User: How does an antibody grip a surface crowded with acidic side chains? My target is a metal-binding protein from Natrialbaceae.

Target: MGLALAGCLGDNTDEWATDETLAVASATQYQGPNCDCCDVYADYLADHLEGDLETVTTDDLAAVKAEYGIAEPLQSCHTIDLNGTIVEGHMPVAVVASALEDEVTGVALPGMPAGSPGMGGEKDGEWTVYEFGDGGEPAVYAEI

Starting Fv: VH: EVQLQESGPSLVKPSQTLSLTCSVTGDSNSIRPWSWIRKFPGNKLEYMGYISSIGTTYYHPSLKSRISITRDTSKNQYYLQLNSVTTEDTATYYCARYPLRYWGQGTSVTVSS VL: DIVLTQSPATLSVTPGDSVSLSCRASQSVSSYIHWYQQKSHESPRLLIKYASKLASGIPSRFSGSGSGTDFTLSINSVETEDFGMYFCQQRRGDTVTFGGGTKLEIK

Modelled complex:
């Protein structure tokens, strides 16, 4: 019971970890100041990259999201640029790997769902991952 | 590398149930839907349906009353069941992964007396 | 249901010709159109994704264009290995549908 409670109170990064690492030429996470869950997600993602993850703190994260064309309903607390593939939110790395293989422009997991990597709590129900970019409206990419 | 292989009977009698298996290797971390597609004589493709990584299914409306797609994640296998087949179900059946880049070899099924 | 209408049904050409194949959607699919090639006794092969992005390993003589409802696959200087069936496929929303196909054959 103590270990299960510690896991539920933790950040869920172990639950979403994989054995594989991602090879990308560059990786940058944009976040606002004083975002603890963003820092935890950055560590989780960095553990699954062959290279380094750059973290950029900005007072104007909304401008970054606008520049990447991320519609408000899709938005989360951080935005990641993986050499041109954009990842919005607390995305499990298995989904990131899939998006990179498919060469999508962007994928989003809106908000900060409980149980997602970098967030506490337990997953309650399914999550919808959206793809976006290339001038089209967002579409469902995956349900997890 | 992802590899998909369909298996099952090549001949099924009318009114019986067609059962096919898709065995997947080289991709244990996919979170995308797994699909069944068929190609009729005359080169027409029909998307039959999918099963998502969490077990949610979608079926083509014309097949909804007689199709079932299921999975066994411990074996990394996906199954198609099509009930009450007729000669119009004669086709080559494929399994595939989104964005339908990875397809199996296809398995030819003839429905005949 | 989103219906994809491909034209022409058959296109007879000589190697070296440049061709365009049409796919028209019954309602907007934005840019969620993929193009596949299928040769006899082979599985479909992804050529173009998201209307205009060339899939990995596909020769640059293939290109795609369009958005909304009208889409085109172009082959610049057809080669003998290009003959076969070509299908468009859409994935807007919950449904996936294929066009009826265009057969590219030698004249």
């Amino acid at each position: 019971m103590g270990l299960a409670l510690a896991g539920c109170l933790g950040d869920n990064t172990d639950e979403w970890a994989t054995d594989e690492t991602l090879a990308v030429a560059s990786a940058t996470q944009y976040q606002g100041p004083n975002c603890d869950c963003c820092d935890v997600y950055a560590d989780y993602l960095a553990d699954h990259l062959e290279g380094d993850l750059e973290t950029v703190t900005t007072d104007d994260l909304a401008a970054v999201k606008a520049e990447y064309g991320i519609a408000e309903p899709l938005q989360s607390c951080h935005t990641i640029d993986l050499n041109g593939t954009i990842v919005e939110g607390h995305m499990p790395v298995a989904v990131v790997a899939s998006a990179l293989e498919d060469e999508v422009t962007g994928v989003a997991l809106p908000g900060m769902p409980a149980g997602s990597p970098g967030m506490g709590g337990e997953k309650d129900g399914e999550w919808t991952v959206y793809e976006f970019g290339d001038g089209g409206e967002p579409a469902v990419y995956a349900e997890i | 590398e992802v590899q998909l292989q369909e298996s099952g009977p090549s001949l099924v009698k009318p009114s019986q149930t067609l059962s096919l298996t898709c065995s997947v290797t080289g991709d244990s971390n996919s979170i995308r839907p797994w699909s069944w597609i068929r190609k009729f004589p005359g080169n027409k493709l029909e998307y039959m349906g999918y099963i998502s990584s969490i077990g949610t299914t979608y079926y083509h409306p014309s097949l909804k009353s007689r199709i079932s797609i299921t999975r066994d994640t411990s074996k990394n296998q996906y199954y198609l069941q099509l009930n009450s087949v007729t000669t119009e179900d004669t086709a080559t059946y494929y399994c595939a992964r989104y964005p339908l880049r990875y397809w199996g070899q296809g398995t030819s099924v003839t429905v005949s007396s | 249901d989103i219906v994809l209408t491909q034209s022409p049904a058959t296109l007879s050409v000589t190697p070296g010709d440049s061709v365009s194949l049409s796919c028209r959607a019954s309602q907007s699919v934005s840019s969620y159109i993929h193009w596949y090639q299928q040769k006899s006794h082979e599985s479909p092969r992804l050529l173009i994704k998201y209307a205009s992005k060339l899939a990995s390993g596909i020769p640059s003589r293939f290109s795609g264009s369009g958005s909304g409802t009208d889409f085109t696959l172009s082959i610049n200087s057809v080669e003998t290995e290009d003959f076969g069936m070509y299908f468009c496929q859409q994935r807007r929303g919950d449904t996936v549908t294929f066009g009826g196909g265009t057969k590219l054959e030698i004249k």

Model: Carboxylates are costly to take out of water, so they generally need positive charges or hydrogen bonds in exchange. No binding data exist here; every structure and effect comes from prediction. Numbering runs sequentially along each chain, and antibody residues are marked heavy or light.

User: In the first round, does heavy Tyr102Lys make a worse binder?

Model: Yes, it is predicted to bind worse. This CDR-H3 tyrosine rests against target Glu101 and hydrogen-bonds to it. With lysine the antibody has no reliable placement, suggesting that an opposite charge cannot simply replace the ring.

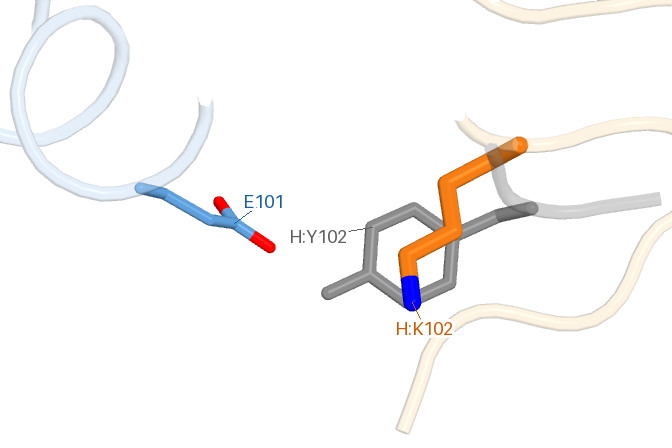
Heavy Tyr102Lys near target Glu101, with the old side chain gray, the new orange and the target blue. Each close-up shows one of several predicted models, with close polar atoms joined by dashes; the text counts only contacts that most of the models share.

User: Is binding preserved with heavy Ile54Lys?

Model: No, predicted binding falls sharply. In CDR-H2, isoleucine nestles against target Glu126 and Ile144. The variant's pose is uncertain, but a long, charged side chain may fit poorly where a compact one sits.

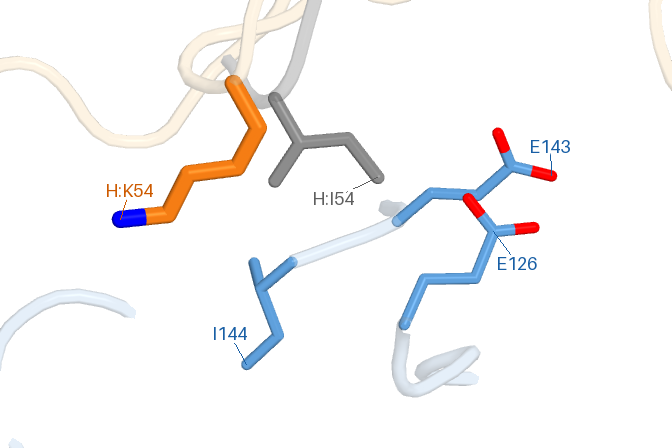
Heavy Ile54Lys, overlaid on the parent's pose, with target Glu126, Glu143 and Ile144.

User: With heavy Arg97Tyr, light Ser30Pro and light Lys49Thr together, does binding stay the same?

Model: No, it is expected to decrease. The swaps remove salt bridges from heavy Arg97 to target Glu101 and from light Lys49 to target Glu103, and put proline where serine touches target Gly136. Lost charge pairing is a plausible cause, but no dependable pose emerges and no swap is isolated.

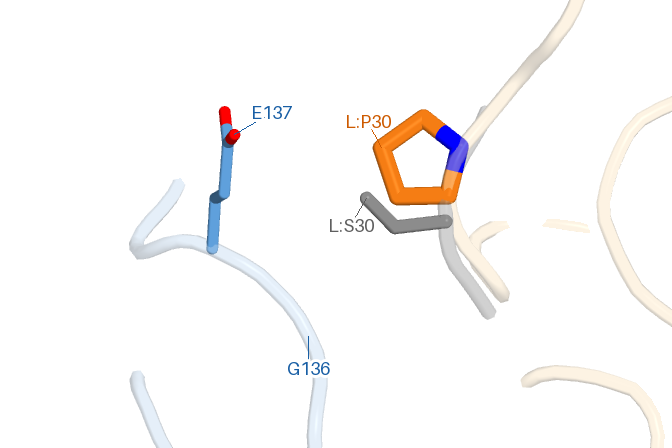
Light Ser30Pro, overlaid on the parent's pose, with target Gly136 and Glu137.

User: Does binding suffer with heavy Tyr102Ile?

Model: Yes, modelled binding suffers, and the pose is unresolved. Neither isoleucine nor lysine reproduces the ring and hydroxyl that meet target Glu101, which may explain both results.

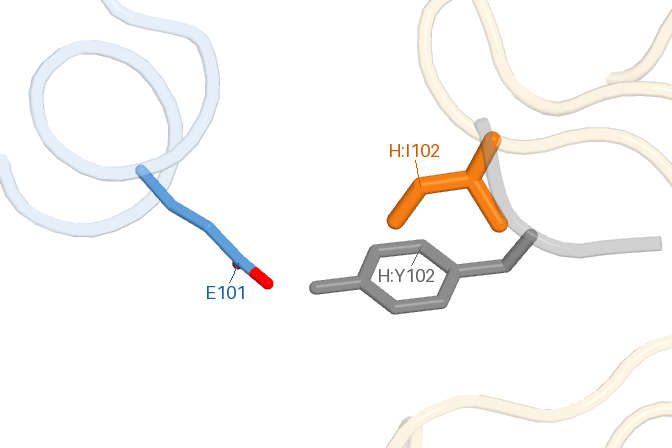
Heavy Tyr102Ile beside target Glu101.

User: Is light Val29Leu an improvement?

Model: Yes, a predicted improvement, and it becomes the parent sequence. Neither residue steadily touches the target, so the effect is probably indirect, perhaps through the shape of CDR-L1. Heavy Asn29 gains a hydrogen bond to the backbone of target Ala94, while heavy Pro33 and Thr56 meet target Ala142 and Glu143. Other hydrogen bonds disappear, including heavy Tyr102's to target Glu101.

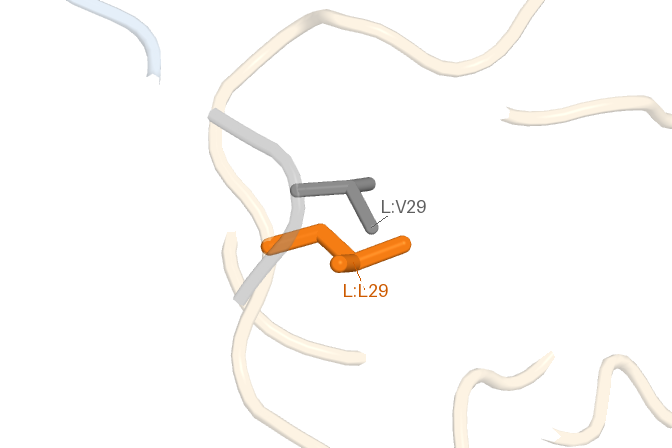
Light Val29Leu, with the old binder overlaid on the new pose.

User: Does light Ser31Ala bind worse than this parent sequence?

Model: Yes, far worse by prediction, with no trustworthy pose. This CDR-L1 serine only grazes target Asp134, which hardly explains so large a loss. Its hydroxyl might help organize the loop.

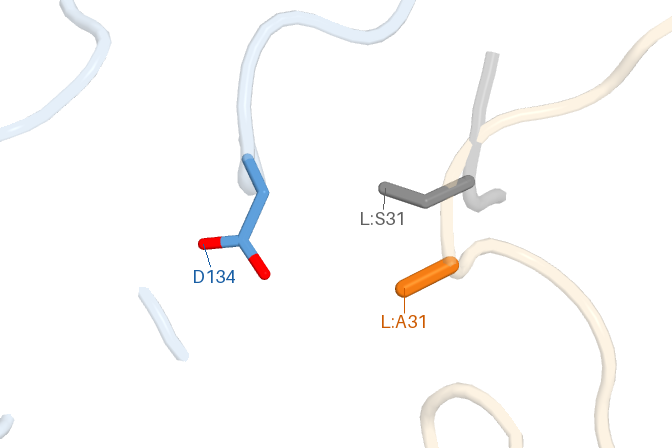
Light Ser31Ala beside target Asp134.

User: Is binding preserved with heavy Asn29Asp?

Model: No, computed binding is greatly reduced. The CDR-H1 asparagine hydrogen-bonds to the backbone of target Ala94, whereas aspartate holds no lasting contact. Trading an amide for a negative charge is probably costly near this acidic surface.

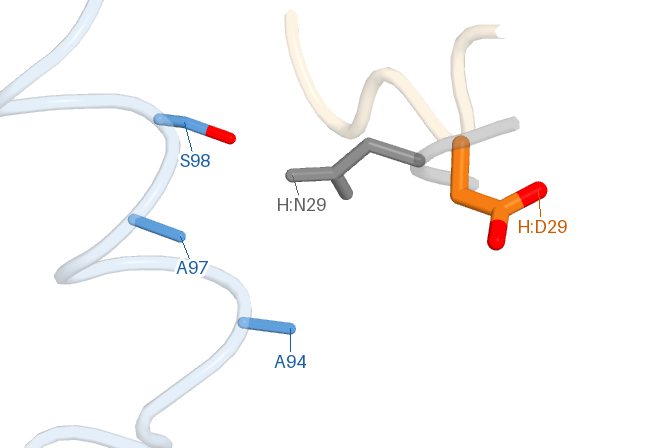
Heavy Asn29Asp with target Ala94, Ala97 and Ser98.

User: If heavy Ile54Thr, light Ser30Gly and light Tyr32Phe are the only differences, is binding unchanged?

Model: No, it is predicted to increase, and all three enter the parent sequence. Threonine keeps a branched shape against target Glu126 and Ile144 and adds a hydrogen bond to that glutamate. Phenylalanine gives up tyrosine's bond to the backbone of target Gly133 and lies against target Glu131, Glu137, Pro138 and Ala139. Glycine only skims the target, but neighboring light Ser31 now pairs backbone to backbone with target Asp134. Heavy Asn29 loses its hydrogen bond, so that bond appears dispensable. The credit belongs to the combination.

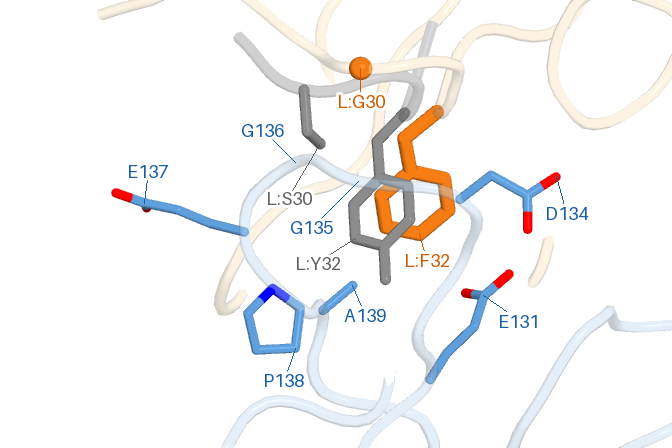
Light Tyr32Phe and Ser30Gly with target Glu131 and Asp134 through Ala139.

User: Does binding suffer with heavy Tyr98Leu?

Model: No, modelled binding actually improves, and the swap is kept. The CDR-H3 tyrosine bonds to the backbone of target Val140 and leans on target Tyr141; leucine merely brushes target Asp102 and Val140. Light Arg91 now bonds to that backbone instead, so the smaller residue may make room for it. Heavy Arg97 loses its salt bridge to target Glu101.

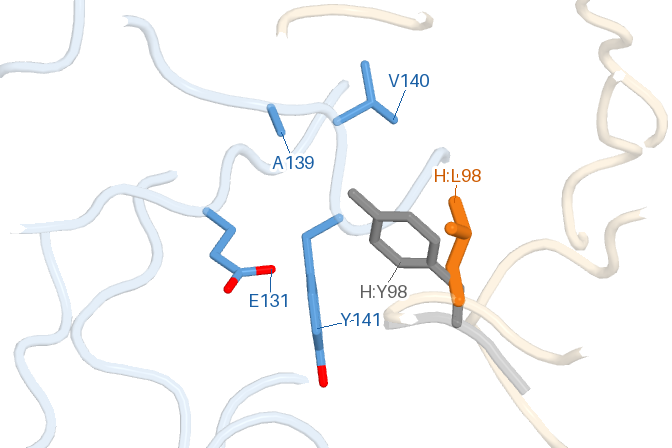
Heavy Tyr98Leu with target Glu131, Ala139, Val140 and Tyr141.

User: Are heavy Ser53Asp, Pro99Glu and Arg101Pro together an improvement?

Model: No, a large predicted regression. Aspartate loses serine's bond to the backbone of target Glu143. Glutamate sits near the like charge of target Glu131, replacing a proline that rests on target Asp102 and Tyr141. The new proline loses arginine's faint touch on target Glu101, and heavy Arg32's salt bridge there goes too. Repulsion likely contributes, though the swaps cannot be separated.

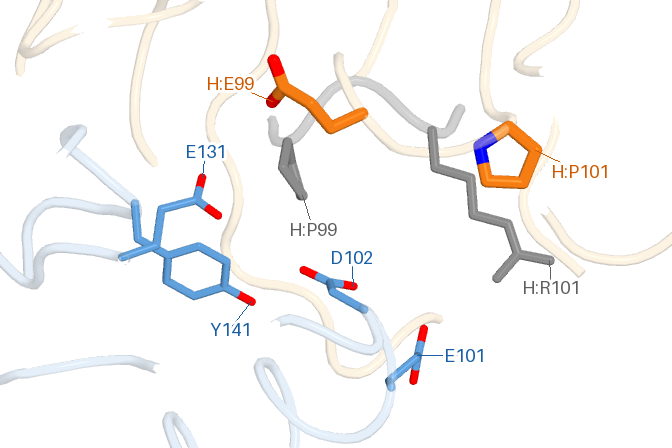
Heavy Pro99Glu and Arg101Pro with target Glu101, Asp102, Glu131 and Tyr141.

User: Do heavy Tyr50Thr, heavy Ser53Asn and light Tyr50Phe make a worse binder?

Model: Yes, much worse in the prediction, with no settled pose. In the parent sequence, both heavy residues hydrogen-bond to target Glu143, and light Tyr50 bonds to target Glu131 and the backbone of target Thr105. Removing or relocating these hydroxyls may be responsible, but no single swap can be blamed.

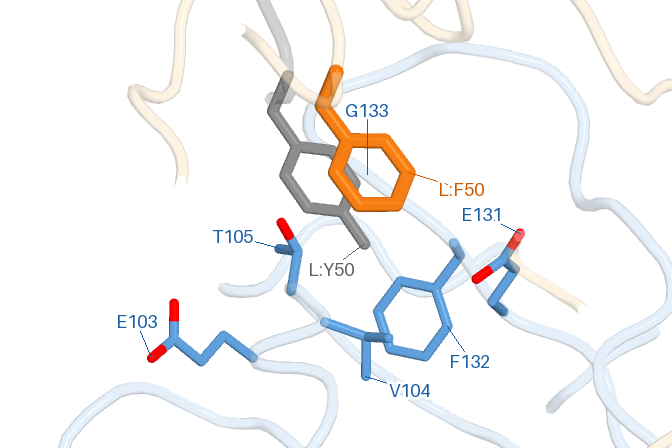
Light Tyr50Phe with target Glu103 through Thr105 and Glu131 through Gly133.

User: Is binding preserved with light Tyr50His?

Model: Yes, predicted binding is essentially preserved, though the parent sequence keeps tyrosine. Histidine in CDR-L2 loses touch with target Val104 and Gly133 but still meets target Thr105 and bonds to target Glu131, which may suffice.

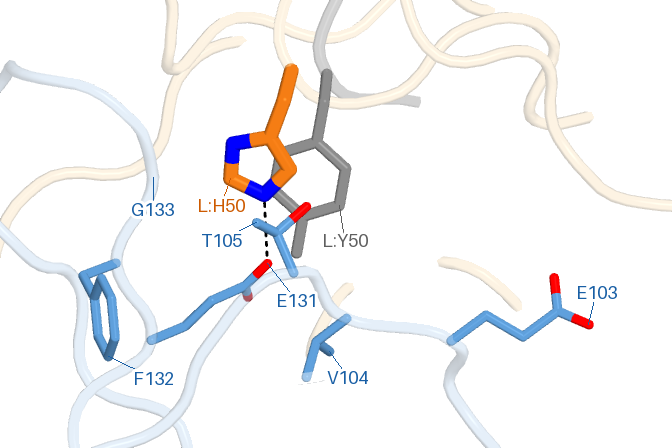
Light Tyr50His with target Val104, Thr105, Glu131 and Gly133.

User: Does binding stay the same with light Tyr50Trp?

Model: No, it is computed to decrease. Tryptophan also bonds to target Glu131, so that bond is no guarantee. It touches target Thr105, Phe132 and Gly133, while light Phe32 loses contact with target Glu131. The larger ring may crowd its neighbors.

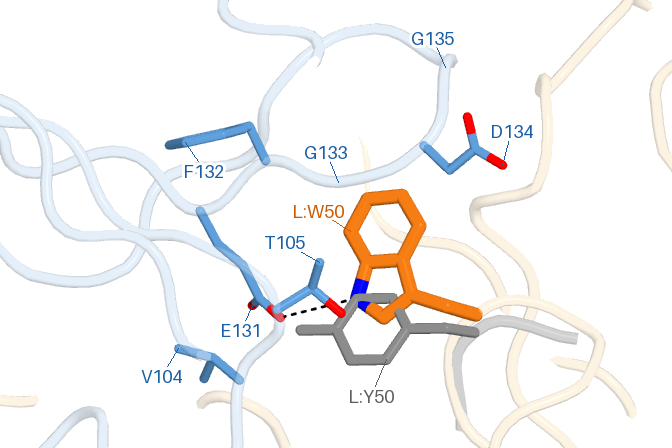
Light Tyr50Trp with target Val104, Thr105 and Glu131 through Gly135.

User: Does binding suffer in a round with light Phe32Val?

Model: Yes, it is expected to weaken. Phenylalanine covers target Glu131, Pro138 and Ala139, whereas valine scarcely reaches target Asp134 through Gly136. It seems too short to replace the ring.

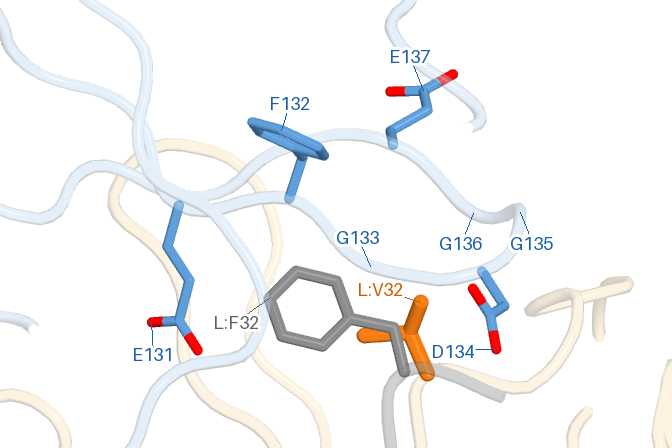
Light Phe32Val with target Glu131 through Glu137.

User: Which design comes out best?

Model: The one carrying heavy Ile54Thr and Tyr98Leu with light Val29Leu, Ser30Gly and Tyr32Phe. It is predicted to bind far better than the start, with a confidently modelled interface.

Its sequence: VH: EVQLQESGPSLVKPSQTLSLTCSVTGDSNSIRPWSWIRKFPGNKLEYMGYISSTGTTYYHPSLKSRISITRDTSKNQYYLQLNSVTTEDTATYYCARLPLRYWGQGTSVTVSS VL: DIVLTQSPATLSVTPGDSVSLSCRASQSLGSFIHWYQQKSHESPRLLIKYASKLASGIPSRFSGSGSGTDFTLSINSVETEDFGMYFCQQRRGDTVTFGGGTKLEIK

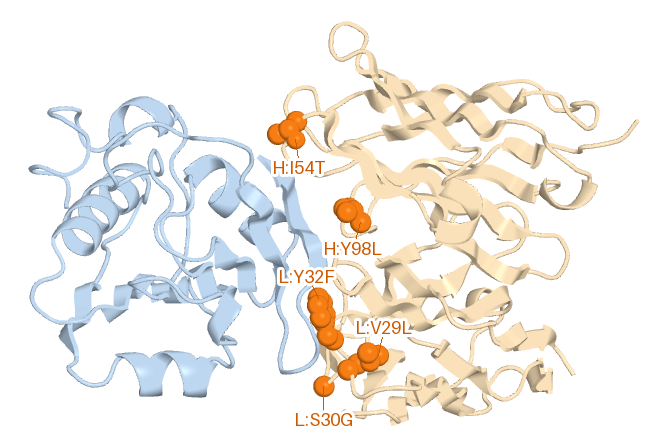
The final complex, target pale blue and binder pale orange, with changed side chains as orange spheres.

User: What does this target want from a binder?

Model: The predictions favor well-placed positive charges: heavy Arg32 facing target Glu101 and Asp102, heavy Arg97 facing target Asp102, light Lys49 facing target Glu103, and light Arg91 facing target Glu131. They favor hydroxyl-bearing residues at heavy 50, 53, 54 and 56, around target Glu143 and Glu126. Light 32 suits an aromatic ring, and light 50 a hydrogen-bonding ring no larger than tyrosine. Leucines at light 29 and heavy 98 and serine at light 31 are preferred despite little side-chain contact.

They disfavor new acidic residues in the heavy loops, lysine at heavy 54 or 102 despite the nearby glutamates, and combined swaps that strip existing salt bridges or hydrogen bonds.